# Shaping a nanobody against ParE

The nanobody in this study covered a helical face and an adjoining strand of ParE, a plasmid stabilization system protein from Sphingomonas. This surface mixed hydrophobic side chains with charged ones. All structures and outcomes described here were computed, and none was measured.

Target sequence: MADLRWANLALADLDAIVRHHQASDPALGVELVERIVAAGAFLAQLPEAGPLTIRGRRKWRVPKTPYLLFYRVAPDHIRVLRVLHGARDLAGRQ

Starting nanobody: QVQLQESGGGLVQAGGSLRLSCAASGNSFSLFFMGWYRQAPGKEREFVAAITGGRTTAYADSVKGRFTISRDNAKNTVYLQMNSLKPEDTAVYYCASLARLYWGQGTQVTVSS

Backbone model:
Amino acid sequence: MADLRWANLALADLDAIVRHHQASDPALGVELVERIVAAGAFLAQLPEAGPLTIRGRRKWRVPKTPYLLFYRVAPDHIRVLRVLHGARDLAGRQ
Amino acid sequence: QVQLQESGGGLVQAGGSLRLSCAASGNSFSLFFMGWYRQAPGKEREFVAAITGGRTTAYADSVKGRFTISRDNAKNTVYLQMNSLKPEDTAVYYCASLARLYWGQGTQVTVSS
């Protein structure tokens, strides 16, 4: 089983999700983060599940959310690099 | 790995206050996103409050304005200040690391009428 690690930008992406929902539906913001973290934990158990992209990153759609995880596989861990809304994935398709 | 130890629970009259503490140990990413959940008898565990390393906070509607989450990074401790307590706040309160989906053992809060 690989360890699950989060880059600083990915943690900031999670913070932004919470902030975005803070006024309207704060429980939803937290639920989204919980689903995103659960998806990361799943990928730590099956690191190559996400398809490769051009830059050696892998991507994964978080179930029941509009978010994509972008991550990298190392011998003993995965590192989530970004958590981006699907509409913002244009750079990751390159 | 993460370890979480809650304290500060107890019996309090309605309208009263309690402050819960969560002593945490773990690396910086495990402790980045911390929160409190609660579970009353016969009910599912529910979200109460969360705080990020950037100090963004979120609260369930049922506690907003009455509860305040905060953190002291020097002590690796997260707090829940609970004011204007009501009998429906009676529950076991769990500290959580959301970055690891891990919860502590819980501390009982009982609010009498």
């Amino acid at each position: 089983m690989a360890d699950l690690r989060w880059a600083n930008l990915a943690l900031a992406d999670l913070d932004a999700i919470v902030r975005h929902h803070q006024a309207s539906d704060p429980a939803l913001g937290v639920e989204l983060v919980e689903r995103i973290v659960a998806a990361g934990a799943f990928l730590a158990q099956l690191p190559e599940a996400g398809p490769l992209t051009i830059r050696g990153r892998r991507k994964w759609r978080v179930p029941k959310t509009p978010y994509l995880l972008f991550y990298r596989v190392a011998p003993d861990h995965i590192r989530v690099l970004r958590v981006l809304h699907g509409a913002r994935d244009l750079a990751g398709r390159q | 790995q993460v370890q979480l130890q809650e304290s500060g629970g107890g019996l309090v009259q309605a309208g009263g206050s309690l402050r819960l503490s969560c002593a945490a140990s773990g690396n910086s990413f495990s402790l980045f996103f911390m929160g409190w959940y609660r579970q009353a008898p016969g009910k599912e565990r529910e979200f109460v409050a969360a705080i990020t390393g950037g100090r963004t906070t979120a609260y369930a509607d049922s506690v907003k304005g009455r509860f305040t989450i905060s953190r002291d990074n020097a002590k690796n401790t997260v707090y829940l200040q609970m004011n204007s307590l009501k009998p429906e706040d009676t529950a076991v309160y769990y500290c959580a690391s959301l970055a690891r989906l891990y919860w502590g053992q819980g501390t009982q809060v009982t609010v009498s009428s």

Residues are numbered sequentially along each chain, not by an antibody scheme. Initially, the binder's Phe29 in CDR1 lay against the target strand, while Phe32 and Phe33 (CDR1), Phe47 (framework) and Leu101 (CDR3) met hydrophobic residues on the helices. Binder Thr52 and Thr56 in CDR2 hydrogen-bonded to target Asp15, and framework Tyr37 to target Glu34. Each variant was compared with the parent sequence, the best design up to that point.

1. With F32H and F33Y, predicted affinity fell sharply. The parent's phenylalanines had rested on target Leu11, Val18 and Val33, a hydrophobic patch that may suit more polar rings poorly. The variant could not be placed reliably, so its contacts offered no test of that idea.

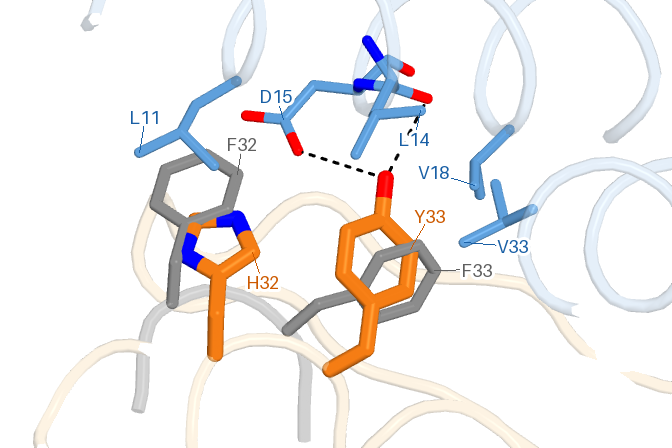
F32H and F33Y near target Leu11, Val18 and Val33, with old side chains gray, new ones orange and target residues blue. Throughout, dashed lines are the polar contacts of just the one model drawn; some don't hold up in repeat predictions, and the text doesn't count them.

2. T57K and L98F were predicted to strengthen binding, and both were kept. Binder Leu98 in CDR3 had only grazed target Val37, whereas phenylalanine packed against Trp6, Leu11 and Val37, plausibly filling hydrophobic space. Binder position 57 retained its hydrogen bond to target Gln22, a backbone interaction that needs no particular side chain.

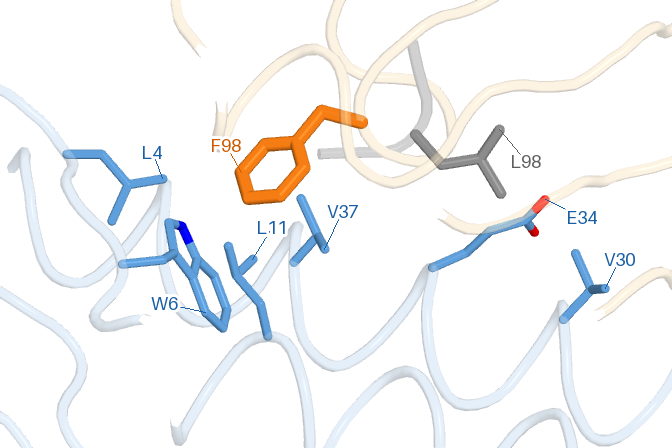
L98F beside target Trp6, Leu11 and Val37.

3. F33L with F98W lowered predicted affinity. The smaller Leu33 kept target Val33 but lost Val18 and Val30, while Trp98 kept target Trp6 and Val37 but lost Leu11. Both replacements were hydrophobic, which suggested that shape mattered too.

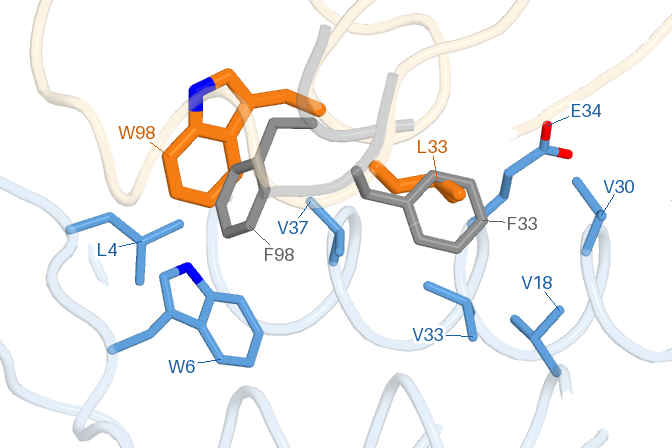
F33L and F98W among target Trp6, Val18, Val33 and Val37.

4. F29G and R100E were predicted to weaken binding. Glycine gave up the ring that had covered target Arg5, Trp6 and Leu11. In CDR3, glutamate removed a salt bridge to target Glu34 and made no lasting contact of its own. The binder also shifted, further obscuring each change's share.

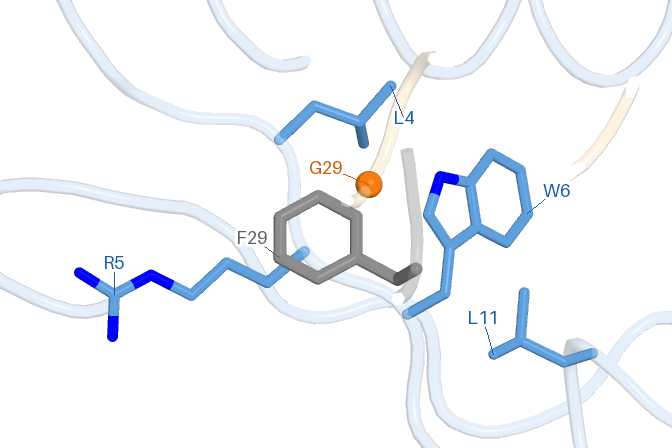
F29G beside target Arg5, Trp6 and Leu11.

5. After T56Y and K57N, predicted affinity fell. Tyr56 lay against target Asp15, Arg19 and Gln22, but lacked threonine's hydrogen bond to Asp15 and its contact with Val18. Asn57 preserved the backbone bond to target Gln22, leaving position 56 the likelier cause.

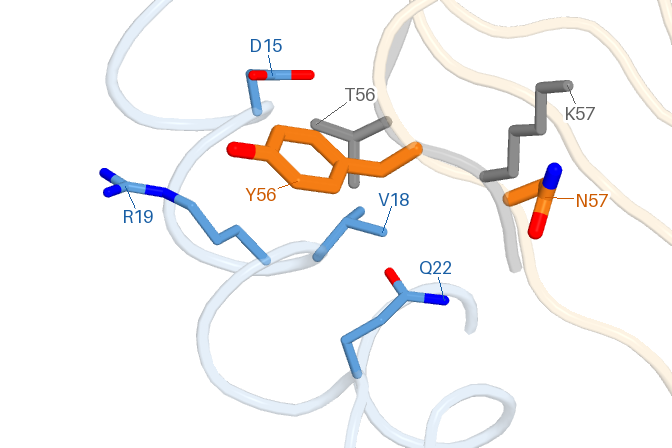
T56Y and K57N near target Asp15, Arg19 and Gln22.

6. K57A with F98L brought a large fall in predicted affinity. Ala57 still bonded to target Gln22 through the backbone, but Leu98 lost target Trp6 and Leu11, and CDR1 lost contacts with target Arg5 and Asp15. The ring at 98 seemed useful in this parent, although a contribution from Lys57 could not be excluded.

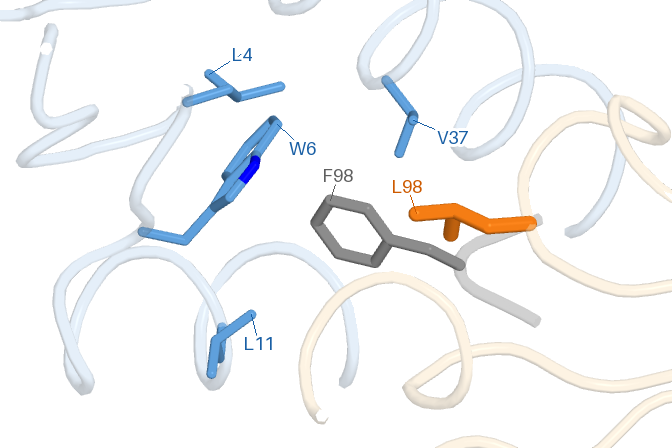
F98L beside target Trp6, Leu11 and Val37.

7. F29R and F98E were predicted to weaken binding. Arg29 formed a salt bridge with target Asp3 but sat close to the similarly charged Arg5. Glu98 scarcely reached target Val37. The new ion pair apparently could not repay the loss of both rings from target Trp6 and Leu11.

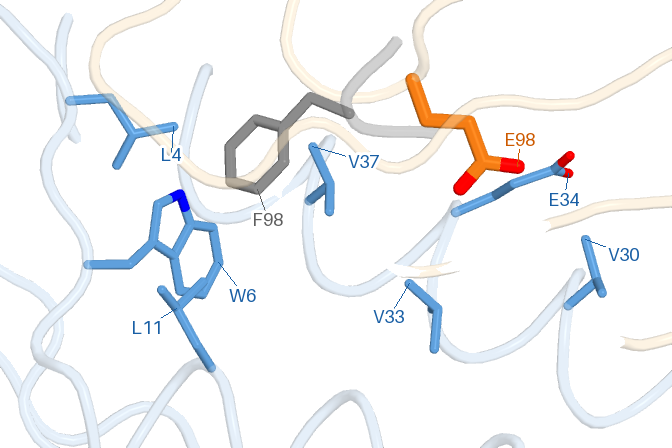
F98E near target Trp6, Leu11 and Val37.

8. With F29D and R100S, predicted affinity rose, and this variant became the parent sequence. Asp29 formed a salt bridge with target Arg5 and a hydrogen bond to the backbone of Trp6. Binder Asn27 now met target Arg5, and binder Ala99 gained a backbone hydrogen bond to target Trp6. These strand contacts seemed to outweigh the lost bridge from Arg100 to target Glu34. Meanwhile, binder Phe98 left target Trp6 and Val37 for Val30.

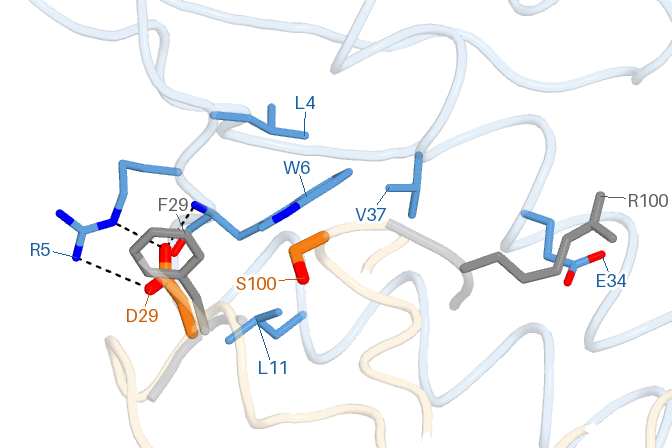
F29D and R100S with target Arg5, Trp6, Glu34 and Val37.

9. N27W and L101W were predicted to weaken binding greatly. Asn27 had touched target Arg5, and Leu101 had fitted against target Glu34, Val37 and Ala38. Neither tryptophan held a consistent contact, perhaps because these sites could not accommodate such bulk.

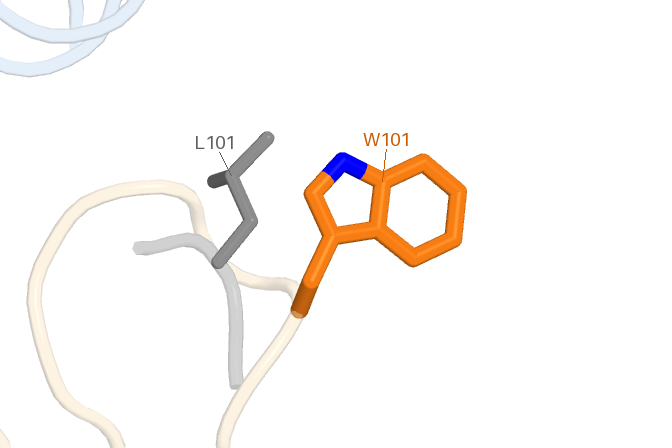
L101W, with the old binder laid onto the new pose and no target residue close enough to draw.

10. For N27L with S100A, predicted affinity dropped steeply. Leu27 left target Arg5 and only brushed Asp3, while Ala100 made no stable contact. The Asp29 salt bridge and Ala99 backbone bond also vanished, suggesting that one or both of the replaced polar residues had supported the binder's hold on the strand.

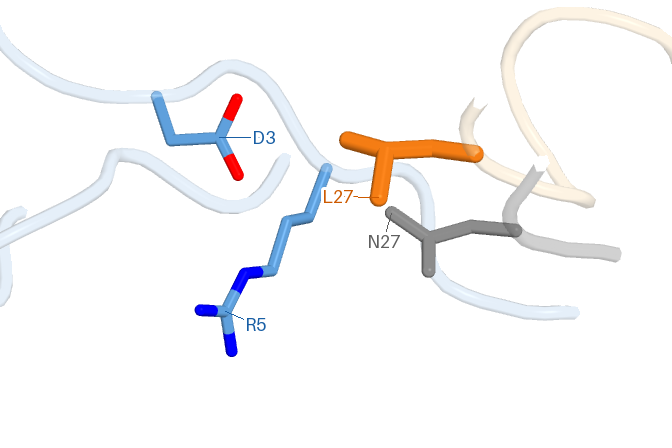
N27L near target Asp3 and Arg5.

11. G54L and F98L raised predicted affinity and were carried forward. Leu54 in CDR2 packed against target Asp15, which glycine had hardly reached. Leu98 only skimmed target Val30, Glu34 and Val37. Unlike in variant 6, the parent's Phe98 packed only on target Val30, so removing the ring probably cost less.

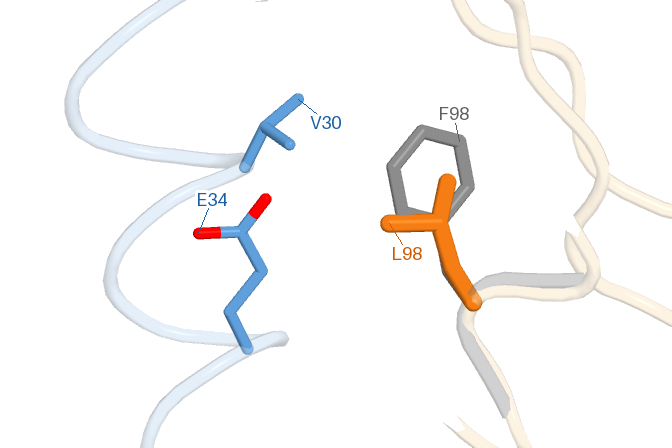
F98L beside target Val30 and Glu34.

12. F32N with L101F was predicted to weaken binding markedly. Asn32 kept target Leu11 but lost Asp15, and Phe101 kept target Val37 but lost Glu34 and Ala38. Binder Asn27 and Asp29 also disengaged from target Arg5, so the disturbance appeared to spread beyond the changed sites.

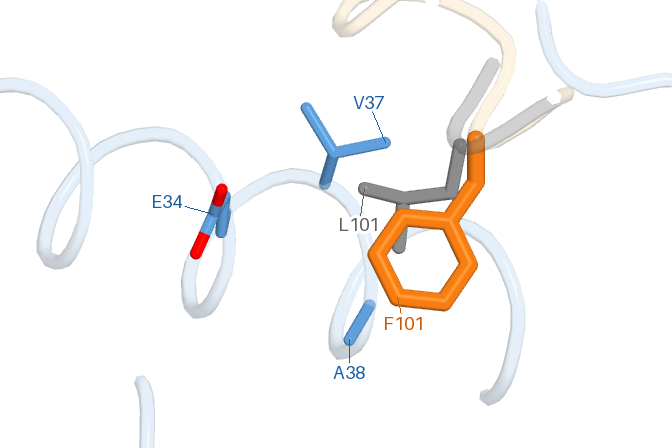
L101F beside target Glu34, Val37 and Ala38.

13. With F32M and Y59S, predicted affinity fell. Met32 reached target Leu11 but not Asp15, while binder position 59 remained at the fringe of target Pro26. A flexible chain at 32 may have covered the helix less well than a flat ring.

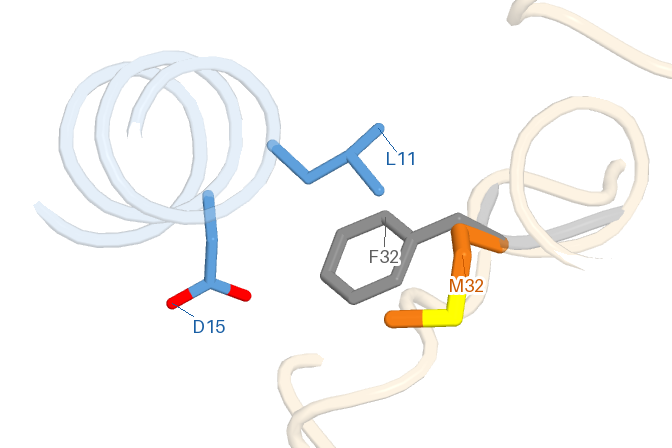
F32M beside target Leu11 and Asp15.

14. F32T and T52K sharply lowered predicted affinity. They removed the ring lying on target Leu11 and Asp15 and a hydroxyl suited to bonding with Asp15. Lysine might have complemented that aspartate in charge, but no dependable model of the complex emerged to explain the result.

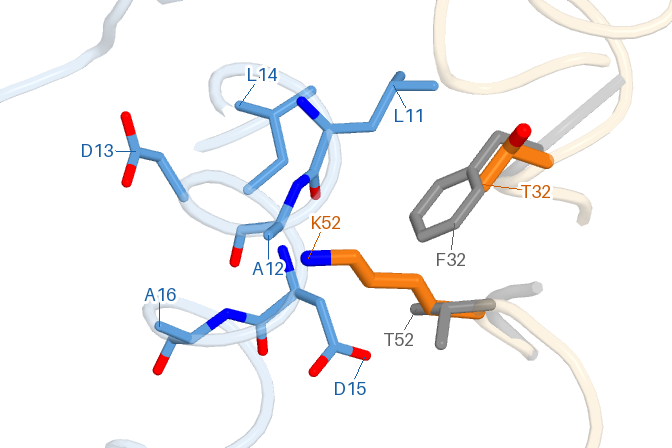
F32T and T52K laid onto the earlier design's pose, near target Leu11 and Asp15.

15. N27K and L54Y left predicted affinity about the same, and neither was kept. Lys27 formed a salt bridge with target Asp3 but brought positive charge near Arg5, on which binder Asp29 no longer packed. Tyr54 kept target Asp15 and added Ala12. Gains and losses may have cancelled.

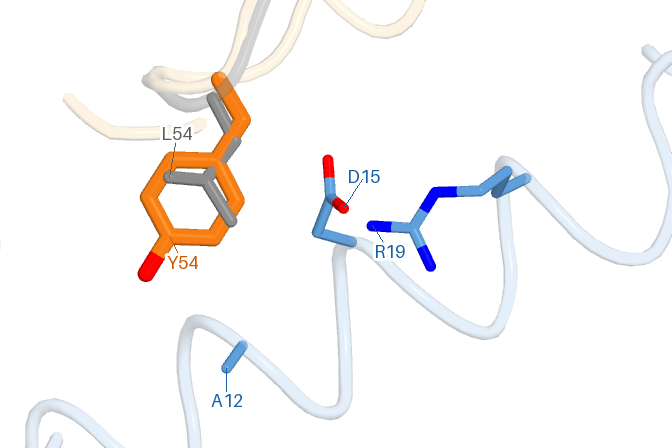
L54Y near target Ala12, Asp15 and Arg19.

16. T52V with A58F was predicted to weaken binding severely. Valine resembles threonine in size but cannot supply its hydrogen bond to target Asp15. Phenylalanine may have crowded target Val18, Pro26 and Val30, which Ala58 had lightly touched. Both explanations remained tentative because the variant's placement was uncertain.

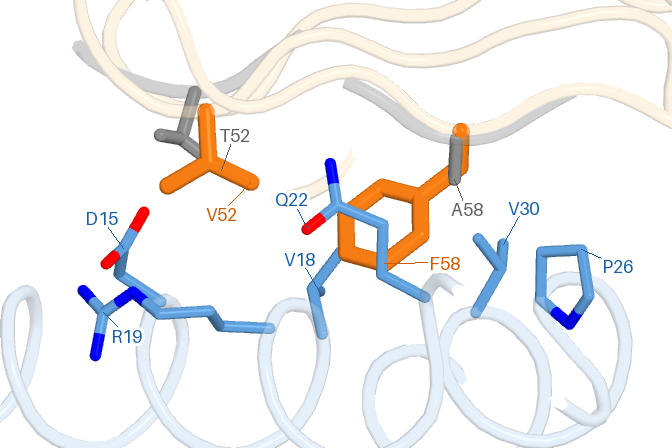
T52V and A58F laid onto the earlier design's pose, near target Asp15, Val18, Pro26 and Val30.

17. With L54Y and A58N, predicted affinity was essentially unchanged, and the parent sequence stood. Tyr54 again added target Ala12. Asn58 replaced alanine's glancing contacts with hydrogen bonds to the backbone of target Val18 and Pro26, and packed on Gln22 and Pro26. These added contacts did not explain the level outcome.

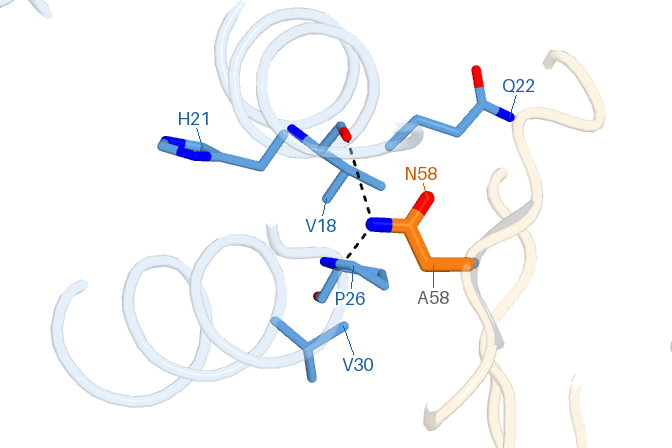
A58N among target Val18, Gln22 and Pro26.

The best design was variant 11, with a confidently modelled interface and a predicted affinity far above that of the starting nanobody. It carried F29D, G54L, T57K and R100S, position 98 having returned to leucine.

Final nanobody: QVQLQESGGGLVQAGGSLRLSCAASGNSDSLFFMGWYRQAPGKEREFVAAITGLRTKAYADSVKGRFTISRDNAKNTVYLQMNSLKPEDTAVYYCASLASLYWGQGTQVTVSS

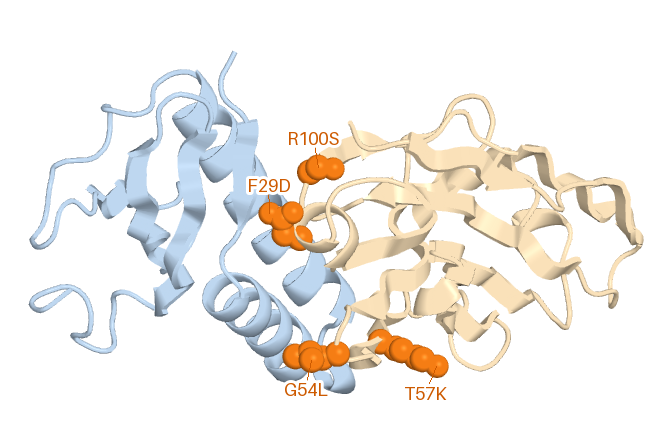
The final complex, with the target pale blue, the binder pale orange and side chains that differ from the start as orange spheres.

Because changes came in pairs, preferences at single positions remained inferences. On the target's helices, the predictions favored well-fitted hydrophobic side chains: binder Phe32 on Leu11, Phe33 on Val18 and Val33, and Leu101 on Val37 and Ala38. Around target Asp15, they favored small hydrogen-bond donors at binder positions 52 and 56, with leucine or tyrosine at 54. Binder position 57 supplied a backbone bond to target Gln22, and the framework's Tyr37 and Phe47, never varied, completed this face.

Along the strand, the predictions favored an aspartate at binder position 29 opposite target Arg5, accompanied by Asn27, Ser100 and the backbone bond from Ala99. A phenylalanine at 98 appeared useful only before those contacts formed. The predictions disfavored variants that replaced the phenylalanines at 32 or 33, removed the threonines at 52 or 56, or placed a hydrophobic residue at 27 or a bulky aromatic one at 101.